User: The target is a STAS/SEC14 domain-containing protein from Undibacterium, possibly a single domain: MKTVKNSTVQHAQGAFKQHGRVDMALRGKTISVQACGPFNLELMNALVALEGEFLSSHVGQGPFTEIVEFSGSVLASPEVMVGHAELLKMLKGAGLAHKATAYVIPAHLEGLAFMRPVAIKNYSALDWPFAIFDNLDEANLWIRDFA

The starting antibody Fv, numbered sequentially along each chain, is: VH: QVQLQESGPGLVKPSETLSLTCTVSGGSISSRRYWWGWIRQPPGKGLEWIGSINHNGNTDYNPSLKSRVTISVDTSKNQFSLKMNSMTAADTAVYYCARTDRFARIDGTPKLFNDLDYWGQGTLVTVSS VL: QSALTQPPSVSGAPGQRVAISCTGSSAKLFKSNKAHWYQQLPRTAPKLLIYGSDKRPSGVPDRFSGSQSGTSASLVITGLQPEDEADYFCQSYISSLYAQVFGTGTKVTVL

The predicted pose of the binder on its target:
Amino acid sequence: MKTVKNSTVQHAQGAFKQHGRVDMALRGKTISVQACGPFNLELMNALVALEGEFLSSHVGQGPFTEIVEFSGSVLASPEVMVGHAELLKMLKGAGLAHKATAYVIPAHLEGLAFMRPVAIKNYSALDWPFAIFDNLDEANLWIRDFA
Amino acid sequence: QVQLQESGPGLVKPSETLSLTCTVSGGSISSRRYWWGWIRQPPGKGLEWIGSINHNGNTDYNPSLKSRVTISVDTSKNQFSLKMNSMTAADTAVYYCARTDRFARIDGTPKLFNDLDYWGQGTLVTVSS
Amino acid sequence: QSALTQPPSVSGAPGQRVAISCTGSSAKLFKSNKAHWYQQLPRTAPKLLIYGSDKRPSGVPDRFSGSQSGTSASLVITGLQPEDEADYFCQSYISSLYAQVFGTGTKVTVL
Repeated sequence: MKTVKNSTVQHAQGAFKQHGRVDMALRGKTISVQACGPFNLELMNALVALEGEFLSSHVGQGPFTEIVEFSGSVLASPEVMVGHAELLKMLKGAGLAHKATAYVIPAHLEGLAFMRPVAIKNYSALDWPFAIFDNLDEANLWIRDFA
Repeated sequence: QVQLQESGPGLVKPSETLSLTCTVSGGSISSRRYWWGWIRQPPGKGLEWIGSINHNGNTDYNPSLKSRVTISVDTSKNQFSLKMNSMTAADTAVYYCARTDRFARIDGTPKLFNDLDYWGQGTLVTVSS
Repeated sequence: QSALTQPPSVSGAPGQRVAISCTGSSAKLFKSNKAHWYQQLPRTAPKLLIYGSDKRPSGVPDRFSGSQSGTSASLVITGLQPEDEADYFCQSYISSLYAQVFGTGTKVTVL
């Protein structure tokens, strides 16, 4: 199975004005995302562009499942979380919502206490199956149940 | 209350294929929460998990049996089924179907459990010439 | 064959405490995976007794308790009763094989 990789770094002029980094790859029917925080608005704008490019290059190959592995920090400004909720709404309305999304957030990662309730709210508002895990192995098993 | 009932022949000739069906009542096999499993127990011996299936048709099989086992699901009939090829006398056992509770939440985090919370009453299958 | 080994039998008098061990072939199996326990009365289907290492389903008396560590899981019966005479099985999961596994089983005899 070929891995296709995209990165928010590719979408930013002067890439080091962003805080953090997001990389995407397709592994079979699962989108594998590496998200290194903290997350600012410039990174969110790059993520919107990255998501659009990634899904456009894979038209007709969905629906997908998604695993997002976090590192560094999961601190995000309120504006970033609002922007992420808007991205999810746009994807859902376009028929591009994933079958399920799993976050993998190490238990001690900075910002988890805020991220958890906000992320759960944003996905549940769209009836988008979602869960947060502290290890990749269980996230993979959970995602596999949606294949 | 969920109930599971095995059905199928009680006698199978050596080398032939066993076919069993489990009918689920009092609950829906279409639920994403549960997997549906087959377990066998030779007389006087222990329990052996054969395999499990979810509502989408995803399967897991005991590696020692995988080459001759097929599990299928029919959500419209609320049933799942077992086929086991090349039966021998060593396959004589009581066959159970059971519901698997796949994940439980601990502090909002799903953890894999795979406990078997409801069992059928079992059906004896004898392999005899 | 079994990745989970139990003693073949244990016995105790009414009122006594008995314990049943369940030992994984890997010393670390129970760090990642939960143990569950089943009681099988004579000529009946198994019944879930303990799940998630230490949780009791509704209707299971509190004299049944479970625990686990990275090396083993344990089922303890306090205040042993004649009706506890049964076979007991542990069960868990081997993630690398995508496989559920039962222990070898333990017969509890009430003297």

Where is the site?

Expert: It centres on the target's C-terminal helix, from E138 to F146, and the neighbouring A131–F133 strand, with R116 nearby. Heavy-chain loops supply most contacts. All structures and binding effects here are predictions from computer-built interfaces, not measurements.

User: What does heavy-chain D107G+P110S+K111A+L112K do?

Expert: Predicted affinity decreases sharply. In CDR-H3, P110 rests against target A131 and F133, while K111 pairs with target D134 and E138. Both features are removed, but without a reliable model of the mutant complex, no single mutation can be blamed.

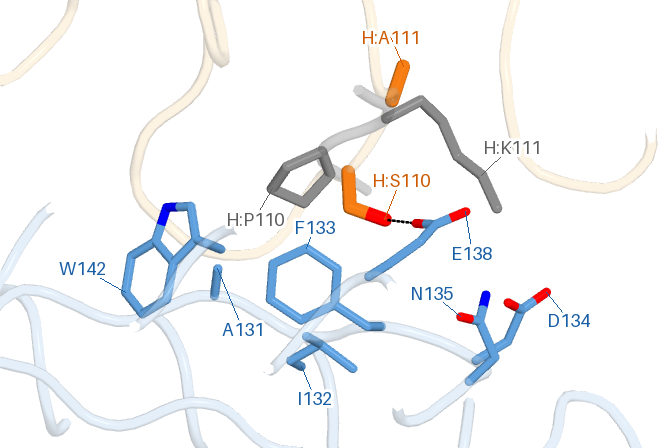
Heavy-chain P110S and K111A near target F133, D134 and E138, with old side chains gray, new ones orange and target residues blue. Each close-up shows one of several predicted models, with close polar atoms joined by dashes; the description keeps to bonds found in a majority of the models.

User: And light-chain Y93K?

Expert: It is predicted to bind more weakly. This CDR-L3 tyrosine only grazes target L141, yet lysine holds no contact, and light-chain Y98 loses L141 too. A charge may suit this hydrophobic spot poorly.

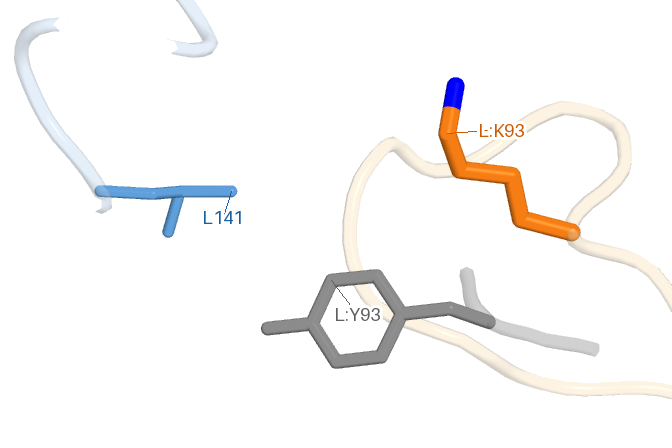
Light-chain Y93K beside target L141.

User: What about heavy-chain R102S+R105Y+G108S+P110A?

Expert: That brings a large predicted loss, with no dependable pose. Serine cannot reproduce R102's salt bridge to target D145, although the other mutations could also contribute.

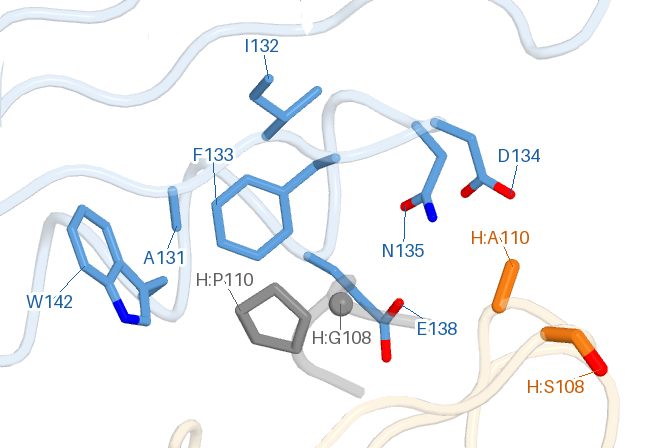
Heavy-chain P110A and G108S, overlaid on the working design's pose, with target A131, I132 and F133.

User: Heavy-chain N56T?

Expert: Predicted affinity is essentially unchanged. Either small polar residue merely brushes target D145 from CDR-H2, so N56 stays.

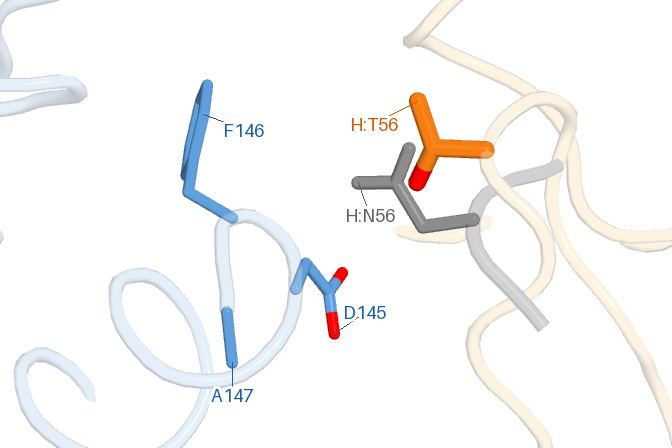
Heavy-chain N56T near target D145, F146 and A147.

User: How does heavy-chain W35K fare?

Expert: It is predicted to bind far more weakly. The CDR-H1 tryptophan lies against target D145 and hydrogen-bonds to it. Lysine offers a complementary charge but yields no convincing pose, suggesting that the rigid ring matters.

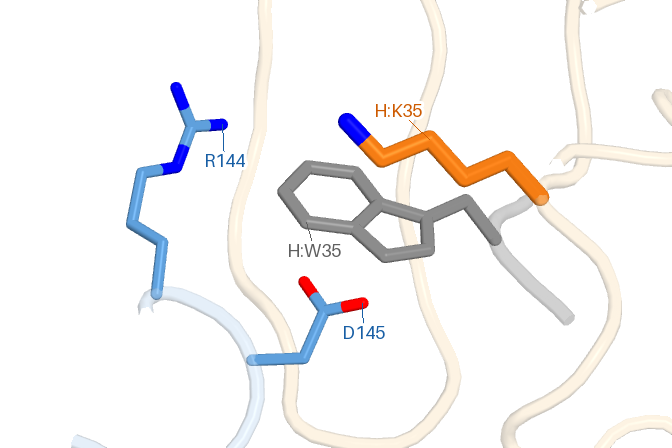
Heavy-chain W35K by target R144 and D145.

User: And heavy-chain L112S?

Expert: This is a predicted loss. The backbone hydrogen bond to target E138 survives, but neighbouring K111 loses its salt bridge to that residue. Leucine's bulk may help position the loop.

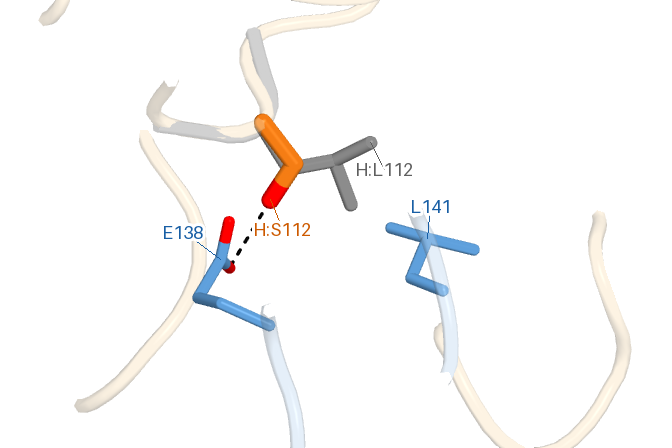
Heavy-chain L112S near target E138 and L141.

User: What about heavy-chain N56L+F103L+L112V with light-chain Y93F?

Expert: Predicted affinity decreases steeply. Heavy-chain F103 sits against target W142, and leucine may fill that space less well. With several mutations and no trustworthy pose, the cause remains open.

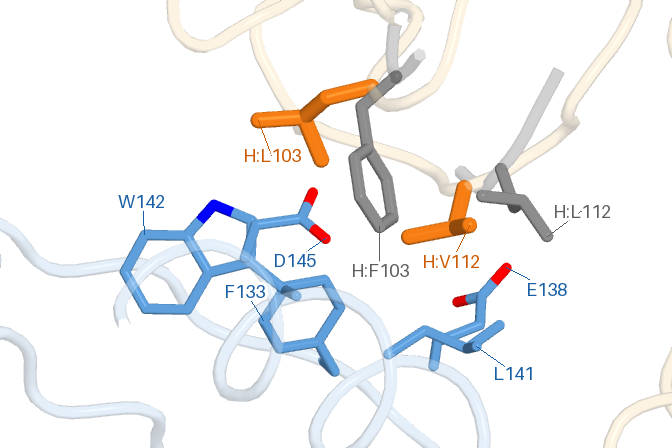
Heavy-chain F103L and L112V near target F133, E138 and W142.

User: Heavy-chain D60G?

Expert: The predicted loss is large. Glycine removes the CDR-H2 carboxylate that pairs with target R144, and no reliable pose emerges. That salt bridge probably helps anchor the antibody, though added backbone flexibility could also hurt.

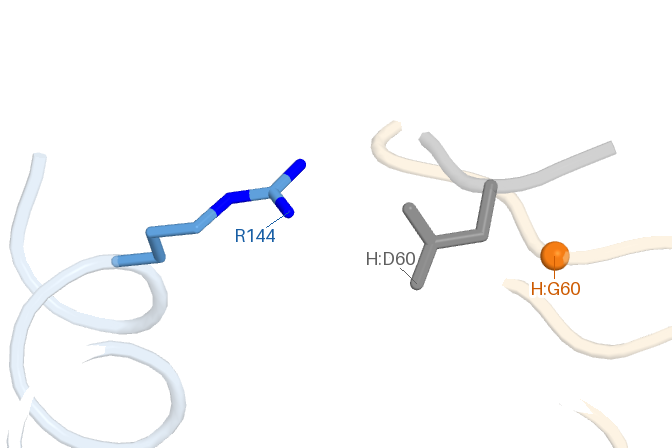
Heavy-chain D60G opposite target R144.

User: What does heavy-chain F103Y do?

Expert: It is predicted to bind more tightly, and becomes the working design. The ring still meets target W142 and now also touches and hydrogen-bonds to D145, plausibly through the added hydroxyl. Heavy-chain T109 gains a hydrogen bond to the backbone of target I132, although K111 loses its salt bridge to target D134.

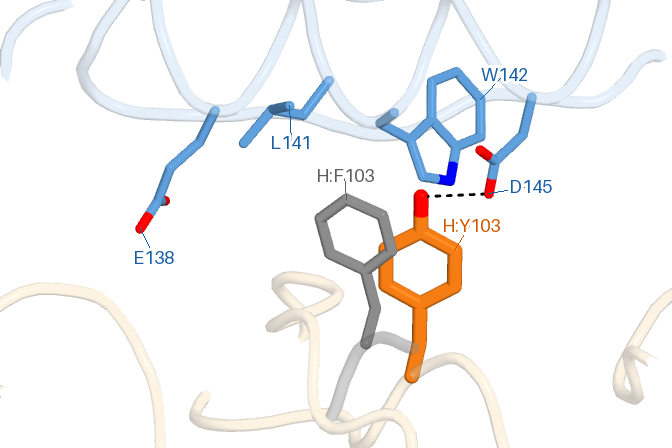
Heavy-chain F103Y beside target W142 and D145.

User: And heavy-chain N58K+D60A with light-chain S95P+Y98W?

Expert: Predicted affinity decreases relative to the F103Y design. A60 cannot pair with target R144, K58 loses the hydrogen bond to target A147's backbone, and light-chain W98 only skims R144 where tyrosine covered it and L141. Any of these could contribute.

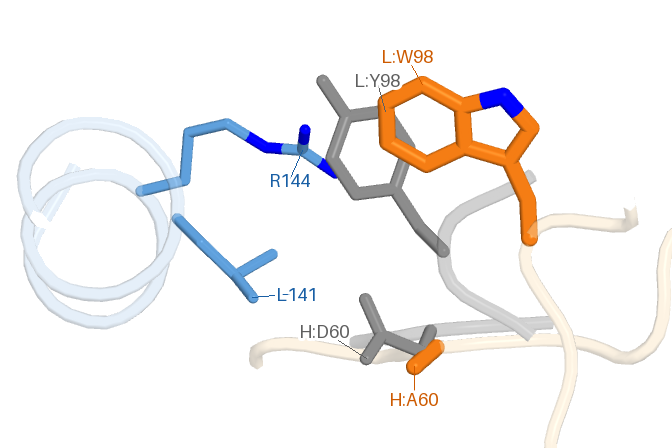
Light-chain Y98W and heavy-chain D60A near target L141 and R144.

User: What about heavy-chain P110A alone?

Expert: It gives a predicted gain and joins the working design. Proline touches target A131, F133 and W142; alanine keeps only F133 but forms a backbone-to-backbone hydrogen bond with I132. Unlike proline, alanine has an amide hydrogen to offer the strand, a likely explanation. Its earlier appearance in a combination said little about its own effect.

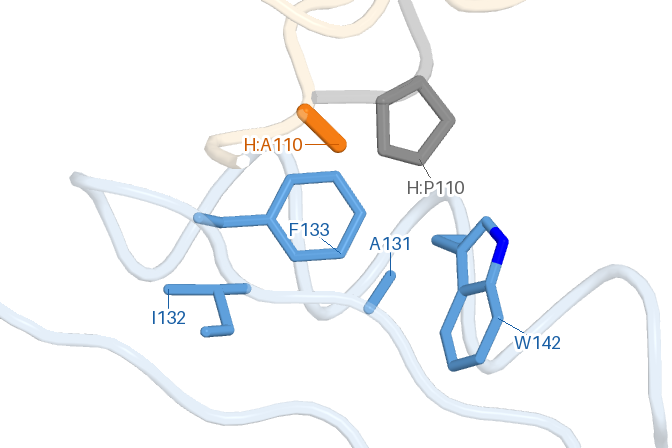
Heavy-chain P110A along target A131, I132 and F133.

User: How about heavy-chain N58I+R105E+D107N+L112I?

Expert: Predicted affinity increases, and the whole set enters the working design. I58 settles against target D145 and A147, while I112 adds contact with target F133. Heavy-chain W35, N54 and N56 gain hydrogen bonds to D145. N107 keeps its backbone bond to target R116, whereas E105 gives up arginine's bond to the backbone of target F130. Closer packing may help, but no mutation can be credited individually.

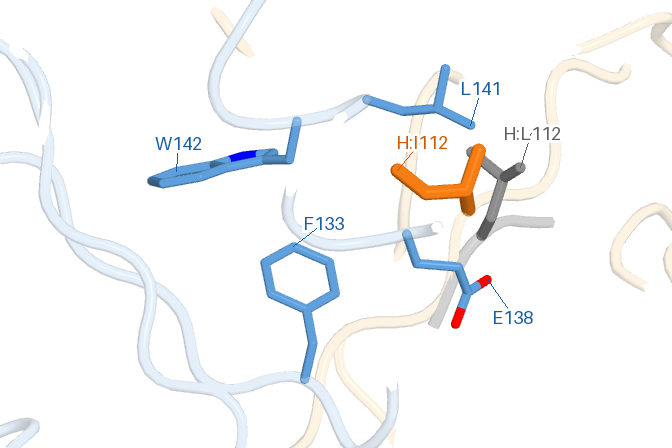
Heavy-chain L112I among target F133, E138, L141 and W142.

User: Heavy-chain R102K?

Expert: This mutant is predicted to bind more weakly. Lysine retains the salt bridge to target D145 and remains near the like-charged R144, but loses the hydrogen bond to L141's backbone. Arginine's branched tip seems better able to reach both partners.

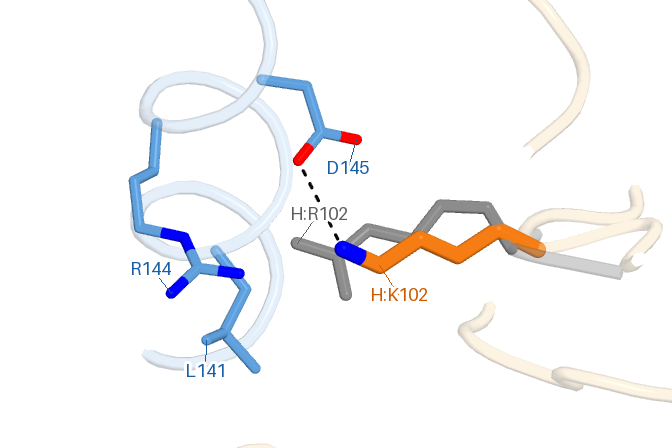
Heavy-chain R102K near target L141, R144 and D145.

User: And heavy-chain I58E+A110W+K111L with light-chain S32H?

Expert: There is a large predicted loss. E58 gains a salt bridge to target R144 and W110 touches more of the target, but L111 cannot pair with D134 and E138. The antibody also shifts, and heavy-chain W35 and N54 lose contacts with target D145. Light-chain position 32 makes no lasting contact either way. The new contacts apparently cannot offset the disruption.

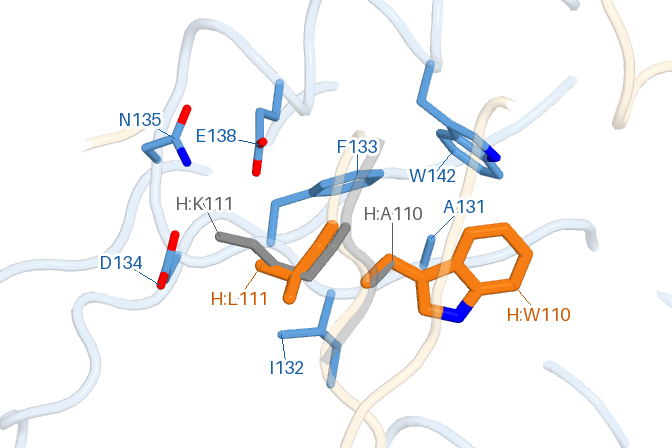
Heavy-chain A110W and K111L near target F133, D134, E138 and W142.

User: What about heavy-chain R102V+Y103R+K111A+I112D?

Expert: It is predicted to bind much more weakly, and no credible pose appears. The mutations remove CDR-H3's salt bridges and its ring against target W142, and put an acid where isoleucine meets target E138. Their individual costs cannot be separated.

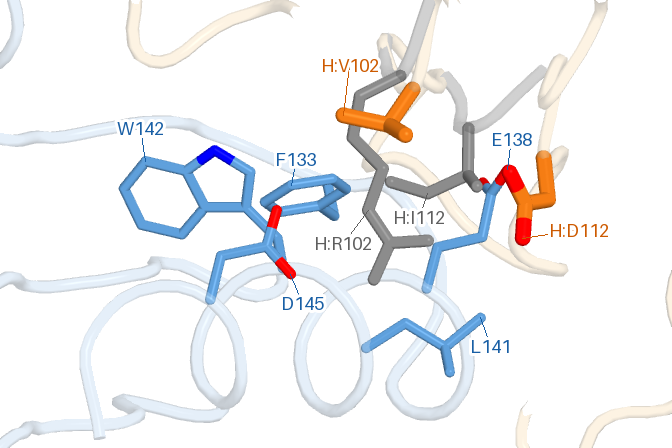
Heavy-chain I112D and R102V, overlaid on the working design's pose, near target E138, L141 and D145.

User: And heavy-chain G108V?

Expert: Predicted affinity decreases greatly. Valine presses against target R116 and I120, which glycine hardly reaches, so the contacts do little to explain the loss. The loop may need a backbone shape that glycine adopts more easily.

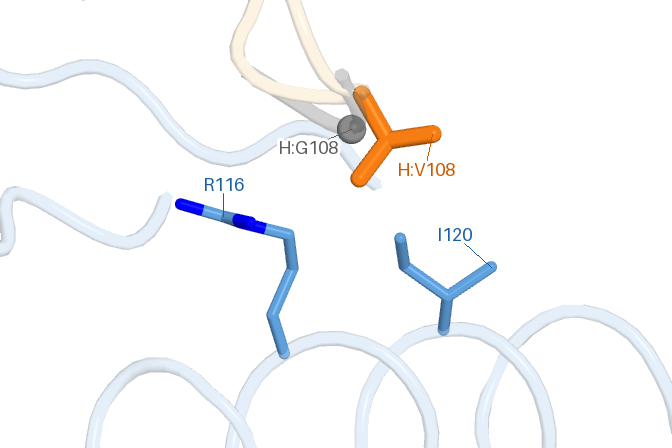
Heavy-chain G108V beside target R116 and I120.

User: Which design comes out best?

Expert: The one carrying heavy-chain N58I+F103Y+R105E+D107N+P110A+L112I. It has a confidently modelled interface and is predicted to bind far more tightly than the starting antibody: VH: QVQLQESGPGLVKPSETLSLTCTVSGGSISSRRYWWGWIRQPPGKGLEWIGSINHNGITDYNPSLKSRVTISVDTSKNQFSLKMNSMTAADTAVYYCARTDRYAEINGTAKIFNDLDYWGQGTLVTVSS VL: QSALTQPPSVSGAPGQRVAISCTGSSAKLFKSNKAHWYQQLPRTAPKLLIYGSDKRPSGVPDRFSGSQSGTSASLVITGLQPEDEADYFCQSYISSLYAQVFGTGTKVTVL

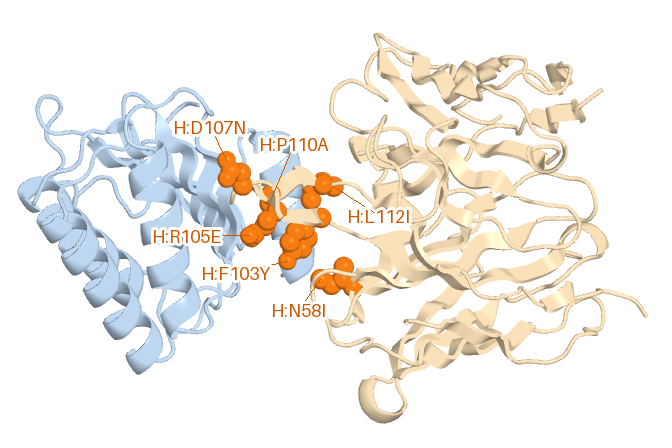
The whole final complex, with the target pale blue, the antibody pale orange and side chains that differ from the start as orange spheres.

User: So what does this target want from a binder?

Expert: The predictions favor surrounding target D145 with hydrogen-bond donors, notably heavy-chain W35 and R102, and matching the charges nearby: heavy-chain D60 against target R144, and K111 against D134 and E138.

They also favor heavy-chain Y103 on target W142, A110 with its backbone free to bond to I132, and a sizeable hydrophobic residue at 112 near F133. Light-chain Y93 and Y98 cover target L141. Heavy-chain I58 fits against D145 and A147, though its benefit is not isolated.

The changes to avoid, on these predictions, are lysine at heavy-chain 35 or 102 or light-chain 93, loss of the acid at heavy-chain 60, serine at 112, and valine in place of G108. Extra contact alone does not ensure a predicted gain.